# Side-chain changes in a nanobody against a Flavobacterium plasmid stabilization protein

The surface in question belongs to a plasmid stabilization system protein from Flavobacterium. It spans helices and a neighbouring stretch of strand, and mixes hydrophobic side chains with charged and polar ones.

Target sequence: MNYLIKIRKQALLNIEESAEWYKEKQQGLELKFLKDLNSAIDIISKDPEKFQVRYRDVRIKFLKKFDFGIHYIIDENSIHILAVFHTSRSPLK

The binder is a nanobody, numbered sequentially along its chain rather than by an antibody scheme.

Starting sequence: DVQLVESGGGLVQPGGSLRLSCAASESISDDYSMAWYRQGPGEQRELVAVIFSNDNTGYADSVKGRFTISRDNAKNMVYLLMSNLRPEDTAVYYCNRGLSRPWGQGTQVTVSS

Computed backbone of the complex, before any changes:
Amino acid sequence: MNYLIKIRKQALLNIEESAEWYKEKQQGLELKFLKDLNSAIDIISKDPEKFQVRYRDVRIKFLKKFDFGIHYIIDENSIHILAVFHTSRSPLK
Amino acid sequence: DVQLVESGGGLVQPGGSLRLSCAASESISDDYSMAWYRQGPGEQRELVAVIFSNDNTGYADSVKGRFTISRDNAKNMVYLLMSNLRPEDTAVYYCNRGLSRPWGQGTQVTVSS
Repeated sequence: MNYLIKIRKQALLNIEESAEWYKEKQQGLELKFLKDLNSAIDIISKDPEKFQVRYRDVRIKFLKKFDFGIHYIIDENSIHILAVFHTSRSPLK
Repeated sequence: DVQLVESGGGLVQPGGSLRLSCAASESISDDYSMAWYRQGPGEQRELVAVIFSNDNTGYADSVKGRFTISRDNAKNMVYLLMSNLRPEDTAVYYCNRGLSRPWGQGTQVTVSS
């Protein structure tokens, strides 16, 4: 399965806000966050059905090094990244 | 989909400089962050630099102080100015919208005597 990754505008804004927050806390931390995020998106692109559906068709992949979840859907040959949310306020059940 | 075409690579001596360019087929202004990645032979592709929609930037530790990402939204261009190049900077360099796929052809940078 060779999926096209599409990051929706709201998810991009989530990513930018979070990266800016990390940069303000410590220069360089924002790129570490983005590297962890990129690794997770790469995993999703290779096996998007691996992660549990949570609501409607939305699945969540958690980052390894940062407490964030990637919310996405699968739509034929595309994966749409809908949101990137911090997990401390919205724990999975 | 936006198409991104990388250019400006080449052979350069250690300590030299290059400016990579990324031409976008559509506007890259307020809607997207832009990034440069690189992939050396047999290596995983790595994020090198990012520029966000508000023009804030981020850099990998290996290139901090040597590389500068910038963009010109009026021309739909993203640039990577590379200075003080080292052999370990040898890679194919790719421009992309944040973390989106697909990847383009990239542009080869070779740093060698």

All structures and binding outcomes here are predicted, not measured. Each mutant is built from, and compared with, the best design so far, called the template. The first template is the starting nanobody, which has no reliably modelled position on the target.

## F52G

This change removes the aromatic side chain of F52 in the binder's CDR2, a residue with no known target contacts yet. Predicted affinity is lower. The mutant's placement is also uncertain, so contacts cannot explain why.

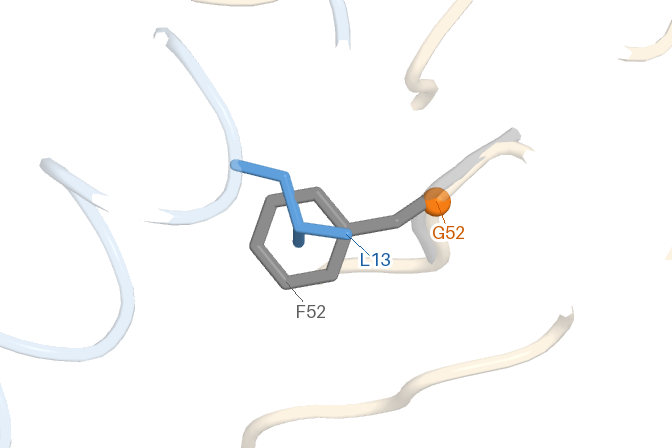
F52G near target L13, with the old binder overlaid on the new pose; in close-ups the old side chain is gray, the new one orange and target residues blue. Dashes in these pictures mark polar contacts in a single prediction; only those that persist from model to model count as bonds in the text.

## S53I

Next door in CDR2, the small, polar S53, whose partners are unknown, becomes a branched, hydrophobic isoleucine. The change is predicted to impair binding. Isoleucine adds bulk and gives up a hydroxyl, but with docking unresolved, neither can be blamed.

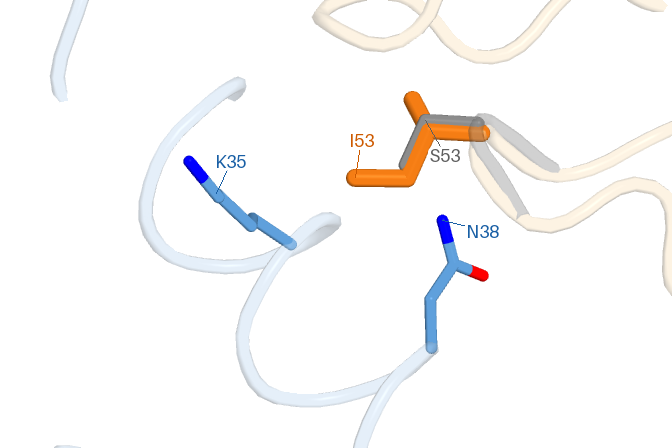
S53I near target K35 and N38, with the old binder overlaid on the new pose.

## N54Y

N54 in CDR2, likewise without assigned contacts, trades its amide for a large aromatic ring. This is expected to reduce affinity, and no dependable interface emerges to show the cause.

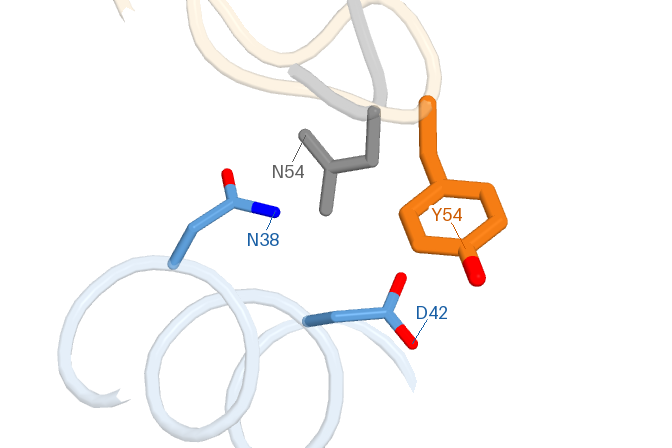
N54Y near target N38 and D42, with the old binder overlaid on the new pose.

## Y59I

Isoleucine replaces Y59, which lies at the end of CDR2 and has no established partner. Predicted affinity is about the same, so the template stays. I59 only grazes target L31, probably too lightly to matter.

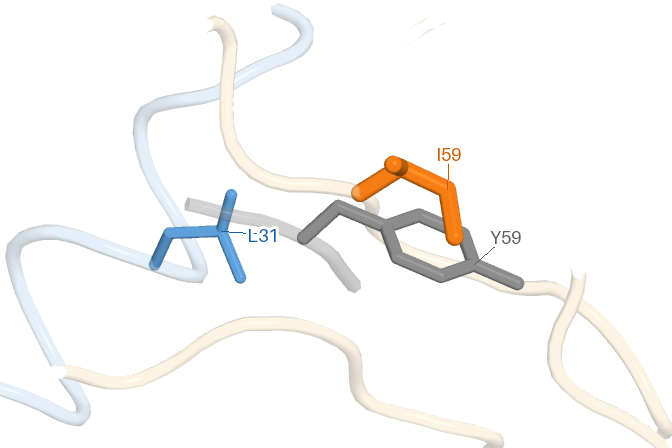
Y59I beside target L31.

## S53N

S53, still unplaced against the target, now becomes asparagine, which is larger but remains polar. The change is predicted to impair binding, and the complex stays ill defined. Both replacements outsize serine, tentatively suggesting that space is limited.

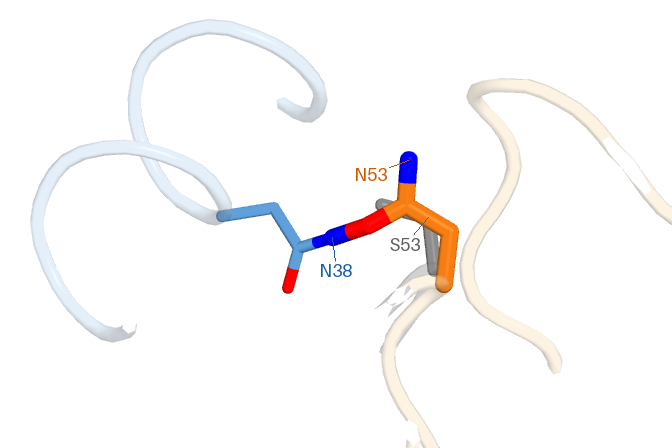
S53N near target N38, with the old binder overlaid on the new pose.

## N56Q

Glutamine extends the amide of CDR2 residue N56, whose contacts are unknown, by one carbon. Affinity is expected to be essentially unchanged. The mutant finds no settled position either, and the template is kept.

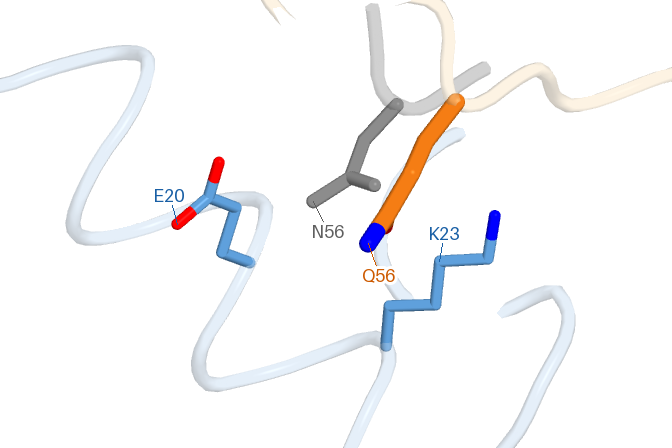
N56Q near target E20 and K23.

## Y32F

In CDR1, Y32 has no identifiable partner so far, and this change removes only its hydroxyl. Predicted affinity is lower. The hydroxyl may be useful, although the uncertain model cannot show how.

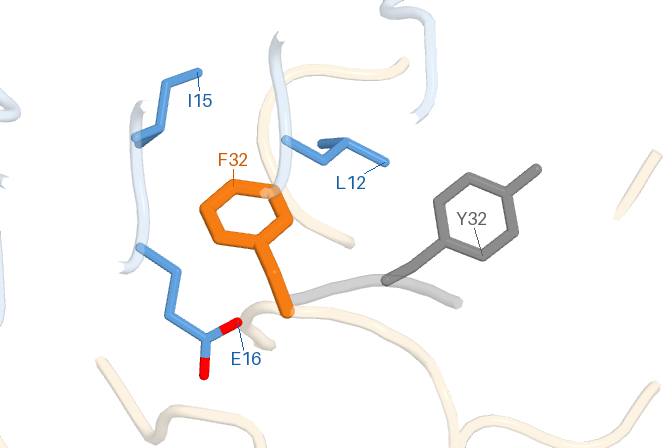
Y32F near target L12, I15 and E16.

## G58K

G58 in CDR2, with no contacts to go on, gains a long, positively charged side chain. The change is expected to reduce affinity. How this mutant meets the target remains unclear.

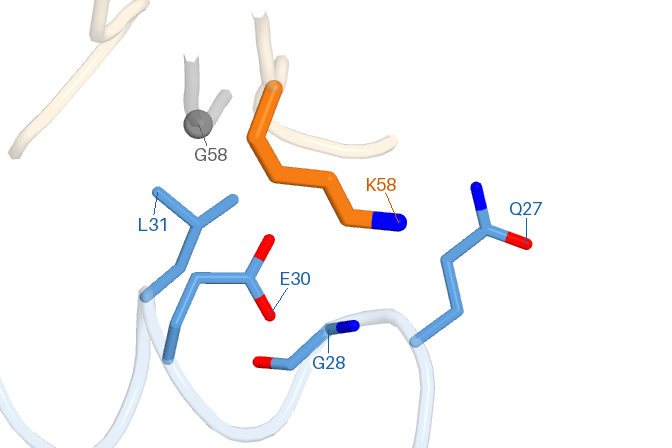
G58K near target Q27, G28, E30 and L31.

## G58E

The same glycine receives a negatively charged glutamate. This is predicted to impair binding, again without a trustworthy docking. Since both charges fare poorly, length or charge of either sign may be unwelcome here.

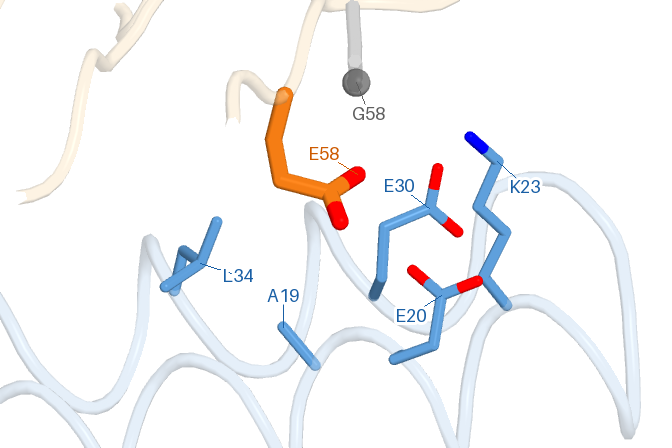
G58E near target A19, E20, K23, E30 and L34.

## Y59N

Y59, still without a defined partner, becomes a smaller, polar asparagine. Predicted affinity stays roughly level, and the binder's position remains unresolved. The starting design seems indifferent to these replacements at 59 and is still the template.

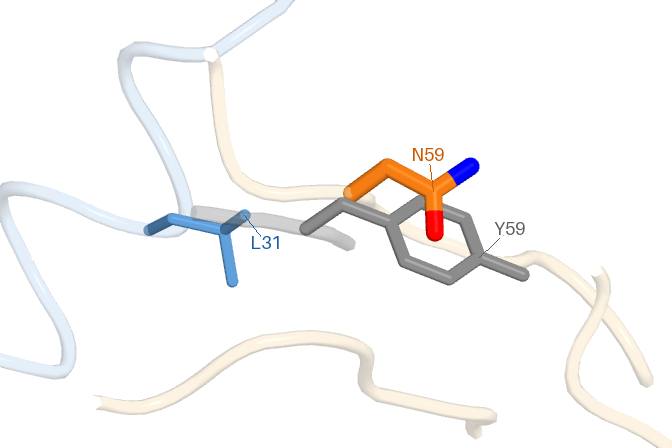
Y59N near target L31.

## L99Y

In CDR3, L99 has no assignable contacts, and tyrosine replaces it with a ring and a hydroxyl. The change is predicted to improve binding greatly. Y99 nestles against target I7, L12, I15, L34, L37 and I41. Its broad ring plausibly covers this hydrophobic patch better than leucine can, anchoring the binder. L99Y is carried forward in the new template.

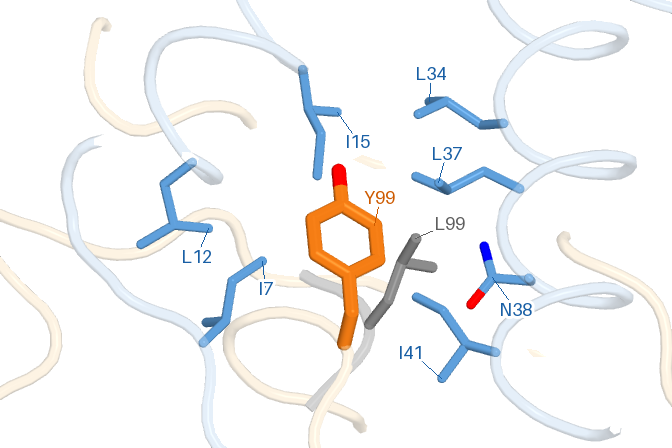
L99Y among target I7, L12, I15, L34, L37, N38 and I41.

## G58S

In this template, G58 just brushes target E30 and L31. Serine gives it a short polar side chain, and predicted affinity is higher. S58 hydrogen-bonds to target K23 and E30 and rests against E30 and L31, although binder V50 loses its contact with target L34.

A hydroxyl can both donate and accept hydrogen bonds, which probably suits these oppositely charged partners without the length or charge of lysine or glutamate. Those two, however, were tested before L99Y. G58S joins L99Y in the template.

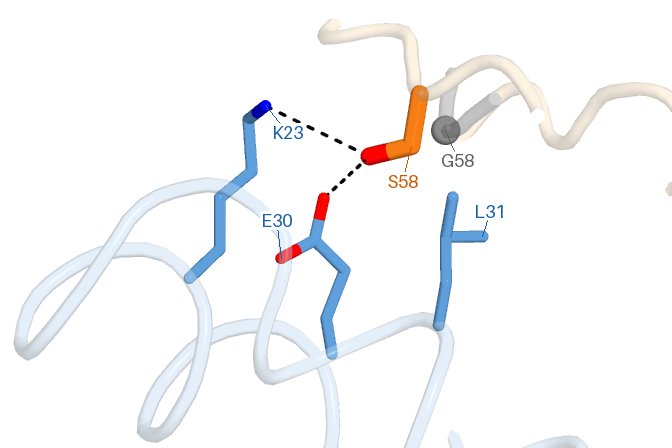
G58S beside target K23, E30 and L31.

## G98L

G98 in CDR3 lies in light contact with target I7, L12, I15 and I41. Putting leucine there is expected to reduce affinity. L98 only skims I7 and I15. Binder E46 gains a salt bridge to target K35, and Y99 a hydrogen bond to the backbone of target L34. However, Y32 loses its packing on target L12, and S58 its contacts with K23 and L31. The added bulk seems to disturb the fit instead of filling a cavity.

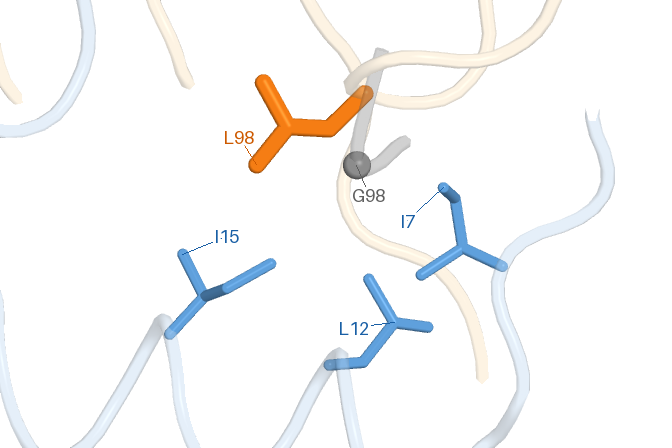
G98L beside target I7, L12 and I15.

## Y99L

With S58 present, Y99 is modelled somewhat differently, lying against target N38, I41 and D42 and hydrogen-bonding to D42. Restoring leucine is predicted to impair binding. L99 contacts target L37, N38 and I41 but cannot form that hydrogen bond. The missing hydroxyl and smaller surface probably both count.

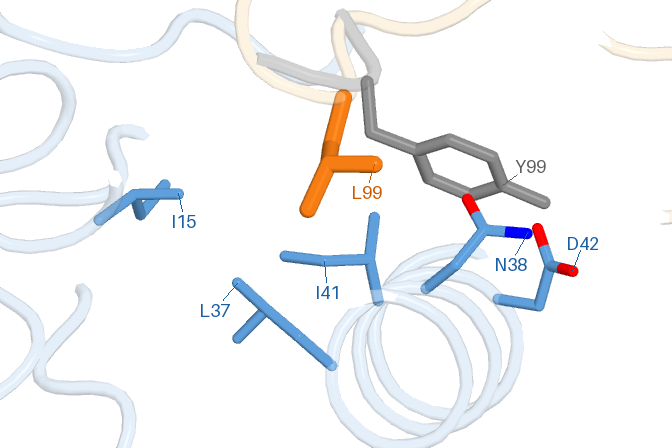
Y99L among target I15, L37, N38, I41 and D42.

## F52T

F52 now lies across target E16, A19 and E20. When the much smaller threonine takes its place, predicted affinity is far lower. The binder shifts, and T52 meets target D42 instead. Y32 leaves target L12, and S58 loses K23 and L31. The ring likely holds CDR2 against the helix, consistent with the earlier result for glycine.

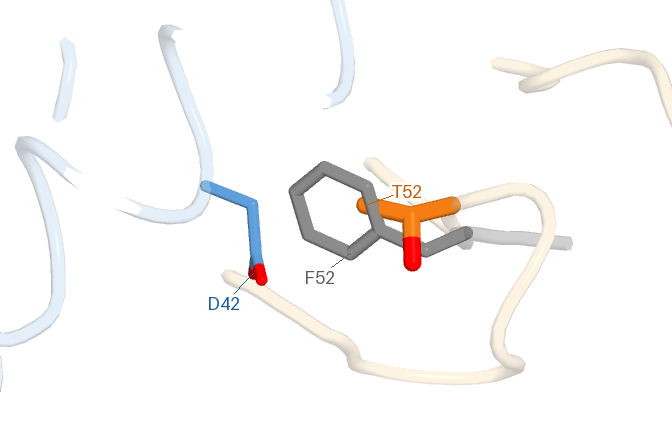
F52T beside target D42, with the old binder overlaid on the new pose.

## S100G

S100 in CDR3 makes only glancing contact with target I5 and I7. Replacing it with glycine is expected to reduce affinity sharply. G100 still grazes I7, but binder R101 loses its backbone-to-backbone hydrogen bond with target I5, and P102 its packing on target L4. Glycine's flexibility may loosen the segment that pairs with the target's strand. A residue can thus matter while touching very little.

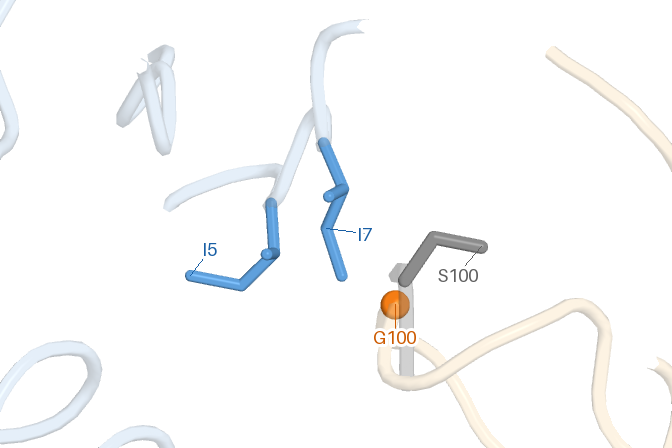
S100G beside target I5 and I7.

## Y32D

Y32 sits against target K9, L12 and L13, and here becomes a short, acidic aspartate. The change is predicted to impair binding. D32 hardly reaches target L12 and E16. Lost packing and repulsion from E16 are plausible causes, though the earlier phenylalanine result suggests that a ring alone is not enough.

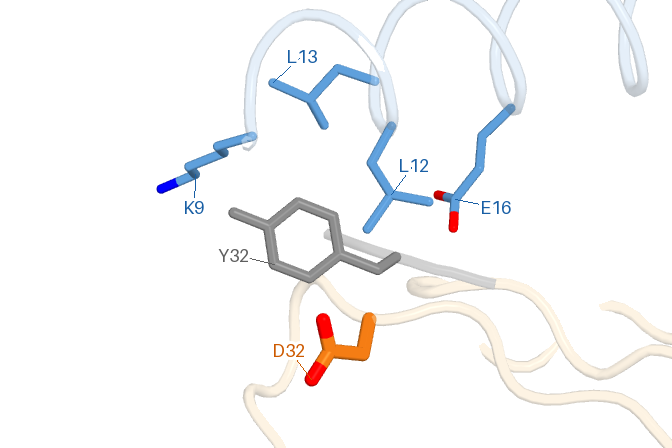
Y32D near target K9, L12, L13 and E16.

## S100T

Threonine adds a methyl group to S100, which lightly touches target I5 and I7. Predicted affinity is about the same, so serine stays. T100 only brushes I5. Unlike glycine, threonine presumably keeps the backbone restrained, while adding no useful contact.

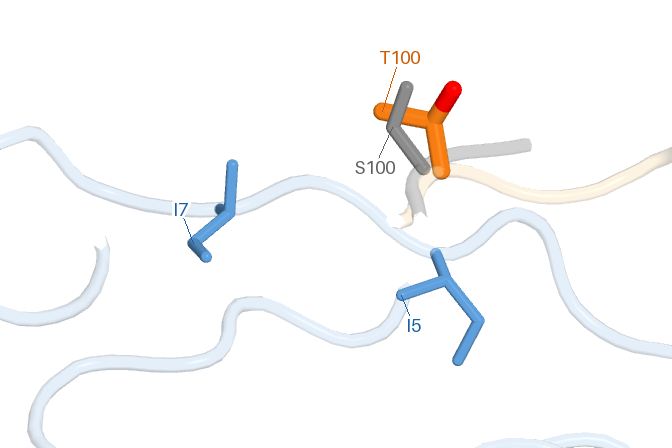
S100T beside target I5 and I7.

## Y99E

Glutamate replaces Y99, which packs against target N38, I41 and D42 and hydrogen-bonds to D42. This is expected to reduce affinity. E99 contacts target L37, N38 and I41 and hydrogen-bonds to N38 instead. Like leucine, it lacks the ring and the bond to D42, and its negative charge is probably a poor match for that aspartate and the hydrophobic residues nearby.

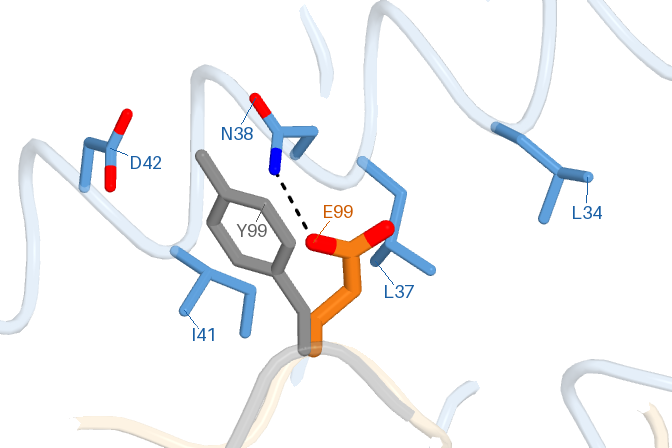
Y99E among target L34, L37, N38, I41 and D42.

## What this target wants from a binder

The best design carries L99Y and G58S. Its predicted affinity is far higher than that of the starting nanobody, and its interface is modelled with confidence.

Final sequence: DVQLVESGGGLVQPGGSLRLSCAASESISDDYSMAWYRQGPGEQRELVAVIFSNDNTSYADSVKGRFTISRDNAKNMVYLLMSNLRPEDTAVYYCNRGYSRPWGQGTQVTVSS

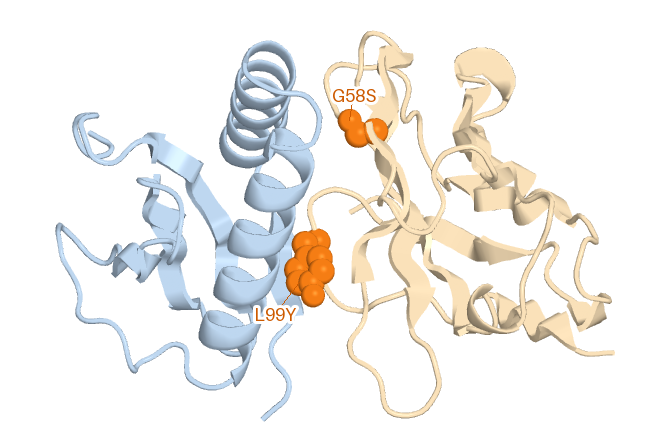
The final complex, with the target pale blue, the binder pale orange and the side chains that differ from the start as orange spheres.

The predictions favor aromatic residues at three binder positions: tyrosine at 99 against target N38, I41 and D42, phenylalanine at 52 across E16, A19 and E20, and tyrosine at 32 on K9, L12 and L13.

They also favor small side chains at key points. Serine at 58 links target K23 and E30, glycine is preferred to leucine at 98, and serine or threonine at 100 appears to support the strand pairing of R101 with target I5.

Other modelled contacts are worth preserving, though less well tested. Binder S33 and S53 hydrogen-bond to target E16, N54 to E20, and the T57 backbone to K23. R101 forms a salt bridge with target D42 and a hydrogen bond with S45. Binder L47 packs against target L31 and L34, R97 against L12, and P102 against L4.

The predictions disfavor shrinking the aromatic residues, placing acids at 32 or 99, adding bulk at 98 and using glycine at 100. Larger residues at 53 and 54, charges at 58 and phenylalanine at 32 also fare worse, but only the poorly docked starting design provides that evidence.